# Fitting a nanobody to the surface of NusB

The surface this nanobody covers on NusB, a transcription antitermination protein from Pseudomonadota, is made of helices and their neighboring loops. It offers hydrophobic and aromatic side chains, a scattering of charges, and stretches of exposed backbone.

The target sequence: MPAQDNSSVRARQGARDLLIKALYQWQLGGHDREELLEQFALEPEYAQIDKRYFRELLAAVIANVTSLDSLITTQADRDVKTVDVIGRAVLLLGLEELNSRPDVPTKVVINEAVELAKRYGAPDCFRFVNAVLDKAAKVIKGRSPSVGGG

The starting nanobody: QLQLVESGGGLVQAGGSLRLSCTASGSTYIMGWFRQGPGKEREFVASILWSGAITYYADSVKGRFTISRDNAKNTLYLQMNSLKSEDTAVYYCAAWLASDGGGSIPHWGKGTRVTVSS

Predicted structure:
Amino acid sequence: MPAQDNSSVRARQGARDLLIKALYQWQLGGHDREELLEQFALEPEYAQIDKRYFRELLAAVIANVTSLDSLITTQADRDVKTVDVIGRAVLLLGLEELNSRPDVPTKVVINEAVELAKRYGAPDCFRFVNAVLDKAAKVIKGRSPSVGGG
Amino acid sequence: QLQLVESGGGLVQAGGSLRLSCTASGSTYIMGWFRQGPGKEREFVASILWSGAITYYADSVKGRFTISRDNAKNTLYLQMNSLKSEDTAVYYCAAWLASDGGGSIPHWGKGTRVTVSS
């Protein structure tokens, strides 16, 4: 029982880690979703991750990027264009999880995002990520799961 | 203003190797290489995070090129092995700063030309 839960948690953590790399590349390289999915399926780590979680979130982030960027701008009180590539990738993923993954507790989404920001971001990135996601969780949780509502 | 100066380009025969360098005038967050071949649009080649924890390569160069950086020297490298004629291009160094004012547009170098002859 606990071992299966831990294995599922590790598989999702691996998916989030690979998602940051995919979203980083998406911002830099101009690859579309199909090219990214094909490329990352060849990575050695792919065998060990929650593949459905990876594919669904990558597609959702890219499809919702305008709405997610608007949330970043509003909750950070600054233009998303001024947010560094890693910071934006972590925020996009975290916001999408908050919006469309009610099975993932808010604390888990934020904690996982902070850990990714610590691993890959500049030294203060995790504070920024934590602050933005904490504010966003209050707005998303107080409204419908779909922030665009319309 | 961040300054990026590339070096190491030149003429090399197919199958050969070259090492490109790019020296930055200050610390950078993300650095990368792009290239523009004759009659083509600028395309991504490789990138590396400040810590080296993330590297990423275009499919066309994976396994043949290695990106690295020396933060003490503010220098980015691209080791290019098993070169092919399609690698002929002007190679541009790109860098992103960690500062809040950096934005998403990289700083660009002037480029260094690589010509691979058959």

Each design mutates the baseline, meaning the best design so far, and is compared with it. All structures and outcomes here come from computer predictions assessed where the two proteins meet, and none is measured. Residues are numbered sequentially along each chain, not by an antibody scheme, and CDR1, CDR2 and CDR3 are the nanobody's variable loops.

## I30Y+I48L

Q: The starting nanobody cannot be placed reliably on NusB, so its contacts are unknown. What happens when Ile30 in CDR1 becomes tyrosine and Ile48 in CDR2 becomes leucine?

A: The pair is computed to be unfavorable and is dropped. Placement stays uncertain, leaving no contacts to explain why.

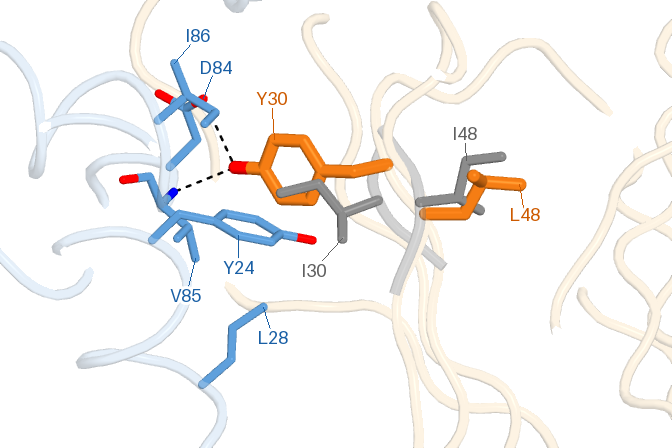
I30Y+I48L near NusB's Tyr24, Leu28 and Val85, with old side chains in gray, new ones in orange and target residues in blue. Only one of the repeated predictions is pictured each time, with dashes for its possible hydrogen bonds; the text follows the consensus of the predictions, so the two can differ.

## Y29R

Q: Tyr29 in CDR1 has no assignable partners in this baseline. How does a flexible, positively charged arginine compare?

A: This design is expected to be a weaker binder, so tyrosine stays. Without a dependable model of the complex, the cause is unclear.

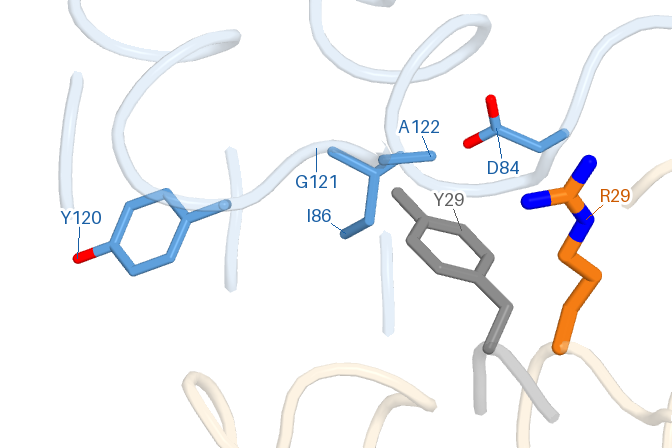
Y29R beside NusB's Asp84, Ile86 and Ala122.

## W50F

Q: The contacts of Trp50 in CDR2 are likewise unknown. Does a smaller aromatic ring change anything?

A: Phenylalanine is computed to be roughly neutral and is not adopted. The nanobody's position remains unresolved.

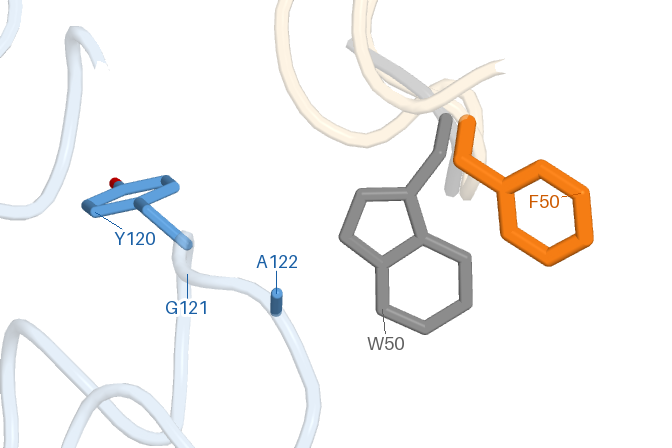
W50F beside NusB's Tyr120, Gly121 and Ala122.

## G102F+I105F

Q: Gly102 and Ile105 lie in CDR3, also without known partners. What if both become phenylalanine?

A: The change is computed to be strongly favorable, and this design becomes the baseline. The nanobody now has a well-defined position. Its Phe102 rests against NusB's Val80, Lys81, Val85 and Arg88 and forms a backbone-to-backbone hydrogen bond with Val83, while its Phe105 meets the target's Leu28.

Valines and the hydrocarbon stems of lysine and arginine make good neighbors for a ring, so Phe102 plausibly anchors the loop. Because the mutations come together, neither can take sole credit.

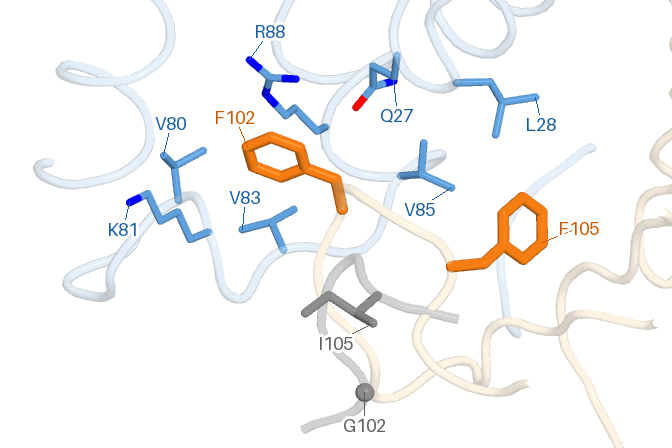
G102F+I105F with the binders superimposed, near NusB's Leu28, Val80, Lys81, Val85 and Arg88.

## I54E

Q: Ile54 in CDR2 lies against NusB's Lys21, Tyr24 and Tyr120. How does glutamate fare there?

A: A much weaker binder is expected, and isoleucine stays. The complex is no longer predicted reliably. Although a nearby lysine could attract an acid, burying a charge between tyrosine rings probably costs more than it returns.

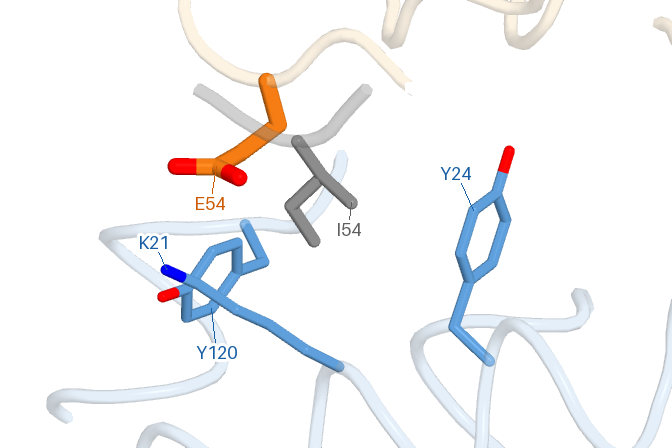
I54E among NusB's Lys21, Tyr24 and Tyr120.

## I30F+Y56F

Q: The binder's Ile30 touches NusB's Tyr24, and its Tyr56, at the edge of CDR2, touches the target's Gln25 and Phe40. What does phenylalanine at both positions do?

A: Together they are computed to be highly unfavorable, and the baseline stands. Phe30 reaches NusB's Tyr24, Leu28 and Val85, and Phe56 adds the target's Lys21 and Tyr24 to the old contacts. However, the binder's Trp96 loses Leu28 and Val85, and its Phe105 loses Leu28. The new rings may be displacing CDR3 from surface it already covers.

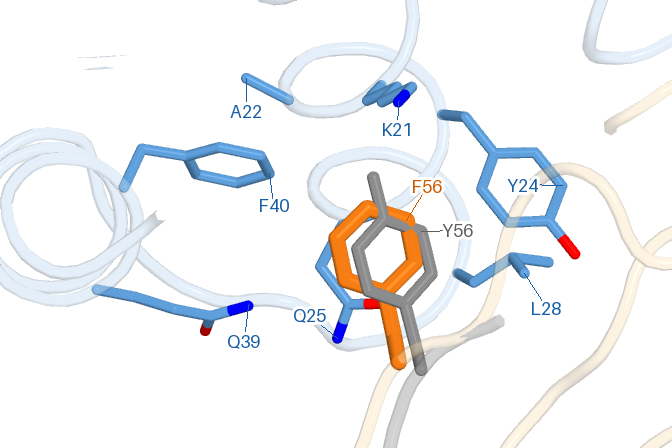
Y56F near NusB's Lys21, Tyr24, Gln25 and Phe40.

## S47F+F102L

Q: Ser47, just before CDR2, hydrogen-bonds to NusB's Tyr24, while the binder's Phe102 sits among the target's Val80, Lys81, Val85 and Arg88. What if they become phenylalanine and leucine, respectively?

A: The result is expected to be a far weaker binder and is set aside. It has no trustworthy placement. Phenylalanine lacks serine's hydroxyl, and leucine lacks a broad, flat ring, so either mutation could be responsible.

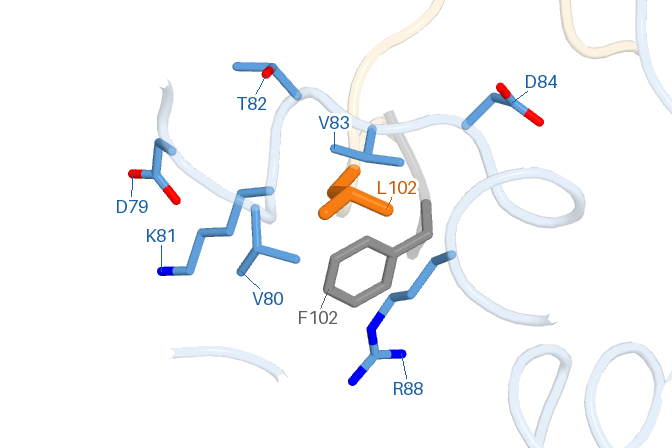
F102L with the binders superimposed, near NusB's Val80, Lys81, Val83 and Arg88.

## Y56V

Q: The binder's Tyr56 leans on NusB's Gln25 and Phe40. How does a small, branched valine compare?

A: Valine is computed to be strongly favorable and joins the baseline. It gives up the target's Phe40, keeps Gln25, and picks up Tyr24 and Leu28. A compact hydrophobic side chain probably settles against this helix more easily than a ring does.

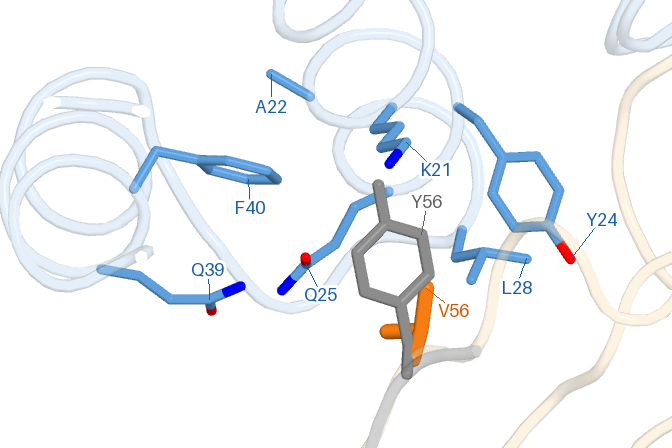
Y56V near NusB's Tyr24, Gln25, Leu28 and Phe40.

## Y29F+D100T

Q: The binder's Tyr29 now nestles against NusB's Asp84, Ile86, Gly121 and Ala122, hydrogen-bonding to Asp84 and the Ala122 backbone. Asp100 in CDR3 only grazes the target's Val83 and Asp84. What follows from phenylalanine at 29 and threonine at 100?

A: This combination is computed to be very unfavorable, and neither mutation is kept. Phe29 has the same neighbors but loses the hydrogen bonds, and Thr100 just brushes Asp84. The binder's Phe102 and Gly103 gain backbone hydrogen bonds to NusB's Lys81, yet its Phe44 and Val56 lose the target's Leu28, and its Trp96 loses Val85. The missing hydroxyl is a likely cause, though this pair does not isolate it.

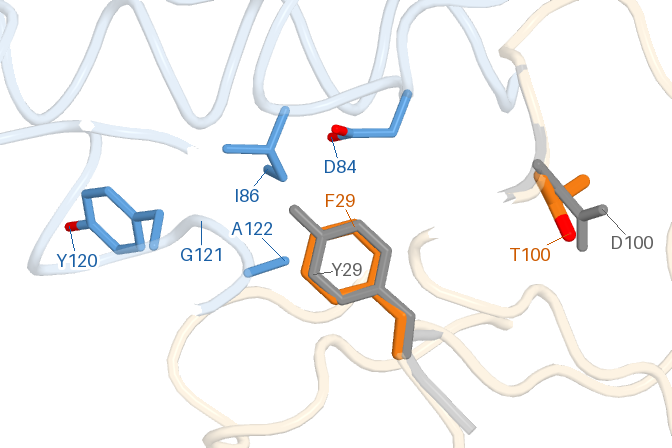
Y29F+D100T with NusB's Asp84, Ile86, Gly121 and Ala122.

## I54W

Q: What if the binder's Ile54, in contact with NusB's Lys21, Tyr24 and Tyr120, becomes tryptophan?

A: The design is expected to be a weaker binder, so the baseline holds. Trp54 keeps those partners and also reaches the target's Ile86, so the contacts alone do not explain the decline. The rigid ring may fit less comfortably than isoleucine.

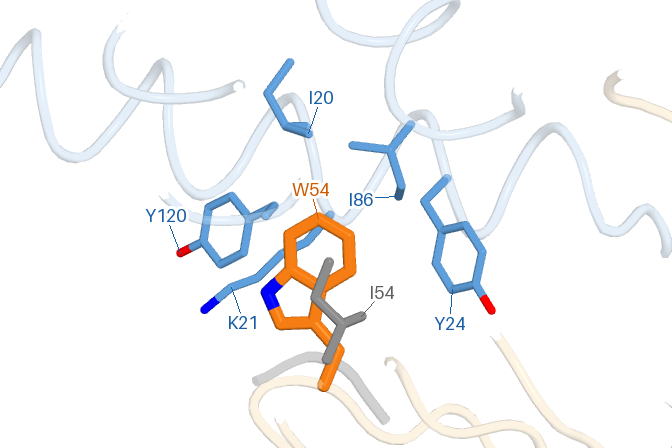
I54W among NusB's Lys21, Tyr24, Ile86 and Tyr120.

## G101T+F102Y

Q: Gly101 in CDR3 skims NusB from Lys81 to Asp84, and neighboring Phe102 occupies the target's patch around Val80 and Arg88. How do threonine at 101 and tyrosine at 102 fare?

A: They are computed to be strongly unfavorable and are discarded. Tyr102 preserves phenylalanine's contacts, while Thr101 touches NusB's Lys81 and Thr82 and hydrogen-bonds to the Lys81 backbone. Nothing in these contacts accounts for the drop. The loop may need glycine's flexibility, or the tyrosine hydroxyl may be costly to bury.

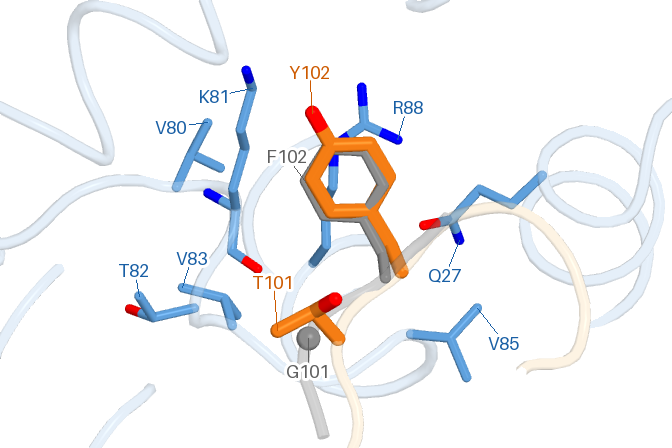
G101T+F102Y near NusB's Val80, Lys81, Thr82, Val85 and Arg88.

## L49Y

Q: Leu49 in CDR2 sits against NusB's Ile86 and Tyr120. What does tyrosine do in its place?

A: It is expected to make a much weaker binder, and leucine remains. The nanobody's placement becomes uncertain. Leucine plausibly fills a snug hydrophobic space that cannot take a longer ring with a polar tip.

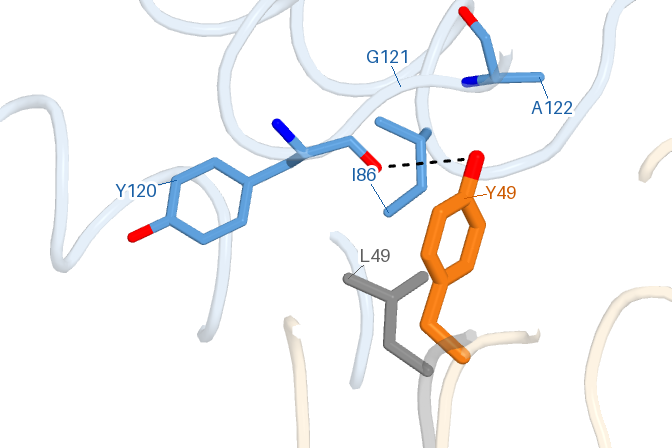
L49Y beside NusB's Ile86 and Tyr120.

## I30L+L49N

Q: The binder's Ile30 contacts NusB's Tyr24, and its Leu49 contacts the target's Ile86 and Tyr120. What about leucine at 30 with asparagine at 49?

A: The pair is computed to be highly unfavorable, leaving the baseline unchanged. Leu30 adds NusB's Val85, and Asn49 trades its packing for a hydrogen bond to the Tyr120 backbone. The binder's Ser47 gains packing with Tyr24, and its Lys62 forms a salt bridge with the target's Glu43.

Meanwhile, the binder's Trp50 loses its hydrogen bond to the Tyr120 backbone, and its Val56 and Trp96 lose the target's Leu28 and Val85, respectively. The new polar contacts probably cannot repay the lost hydrophobic ones, though each mutation's share is unknown.

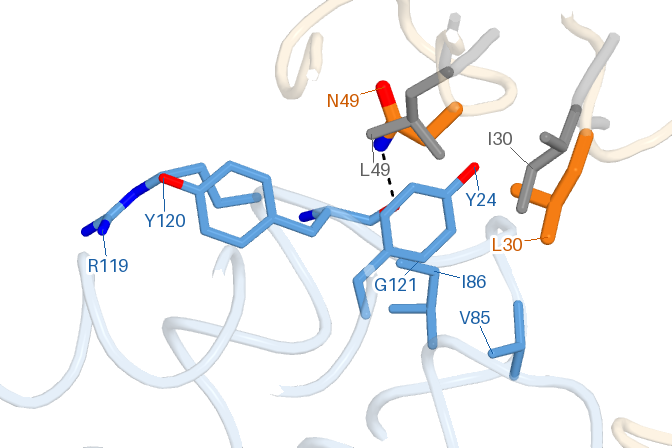
I30L+L49N near NusB's Tyr24, Val85, Ile86 and Tyr120.

## S51N

Q: Ser51 in CDR2 has no consistent contact with NusB. What changes with asparagine?

A: This design is expected to be a stronger binder and becomes the baseline. Asn51 hydrogen-bonds to the backbone of the target's Arg119. Its longer side chain likely spans a gap that serine cannot.

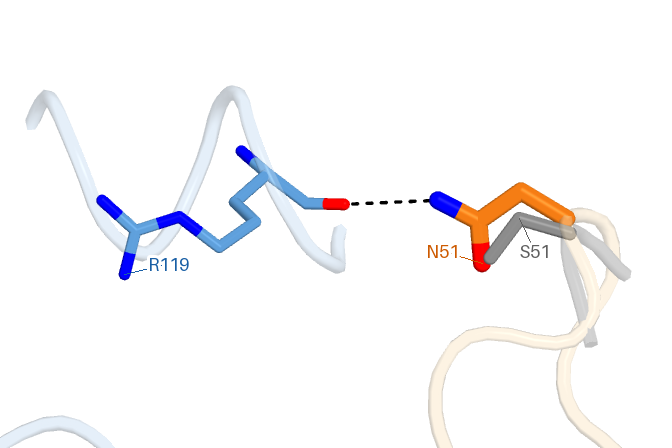
S51N beside NusB's Arg119.

## Y29S

Q: The binder's Tyr29 lies against NusB's Ile86 and Gly121, with both packing and hydrogen bonds to Asp84 and Ala122. How does serine, a hydroxyl without the ring, compare?

A: Serine is computed to be very unfavorable, and tyrosine is retained. Ser29 makes no lasting contact. The binder's Ile30 gains NusB's Val85 and its Phe102 gains a backbone hydrogen bond to Lys81. However, its Trp50 loses a hydrogen bond to the target's Gly121 backbone, its Val56 loses Leu28, and its Trp96 loses Val85. The ring seems necessary both to fill space and to carry the hydroxyl to its partners.

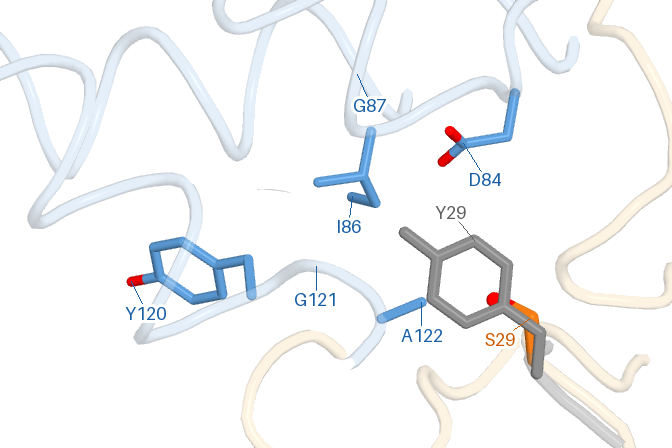
Y29S near NusB's Asp84, Ile86, Gly121 and Ala122.

## Y56V+S51N+G102F+I105F in the complex

The best design overall carries these four mutations. It has a confidently predicted interface and is expected to be a far stronger binder than the starting nanobody.

Its sequence: QLQLVESGGGLVQAGGSLRLSCTASGSTYIMGWFRQGPGKEREFVASILWNGAITVYADSVKGRFTISRDNAKNTLYLQMNSLKSEDTAVYYCAAWLASDGFGSFPHWGKGTRVTVSS

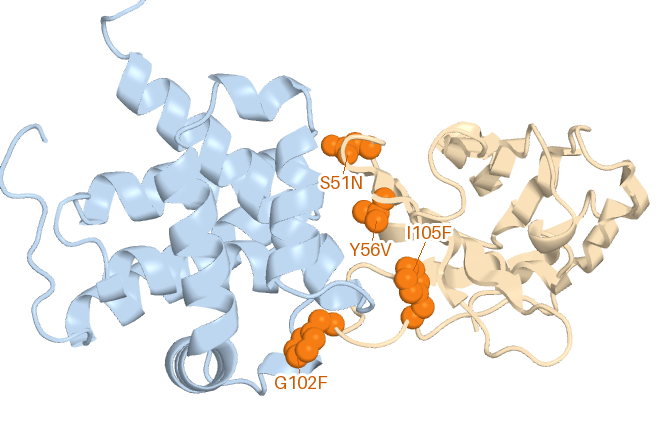
The whole complex, with NusB in pale blue, the nanobody in pale orange, and the side chains of S51N+Y56V+G102F+I105F as orange spheres.

## What NusB wants from a binder

Along NusB's helix bearing Tyr24 and Leu28, the predictions favor compact hydrophobic side chains at binder positions 30, 54 and 56. The binder's aromatic Phe44, Trp96 and Phe105 gather around Leu28, and its Ser47 hydrogen-bonds to Tyr24. The target's patch of Val80, Lys81, Val85 and Arg88 appears to suit phenylalanine at binder position 102.

Around NusB's Ile86 and Tyr120, the models favor leucine at binder position 49 and tyrosine at 29, whose hydroxyl can reach the target's Asp84 and Ala122. The binder's Trp50 and Asn51 supply hydrogen bonds to the target backbone from Arg119 to Gly121.

The predictions argue against a negative charge at 54, bulky rings at 49, 54 or 56, and replacing Tyr29. They also caution against gaining contacts at the expense of existing ones: every design that loosens Trp96's hold on NusB's Val85, along with packing on Leu28, is expected to be a much weaker binder.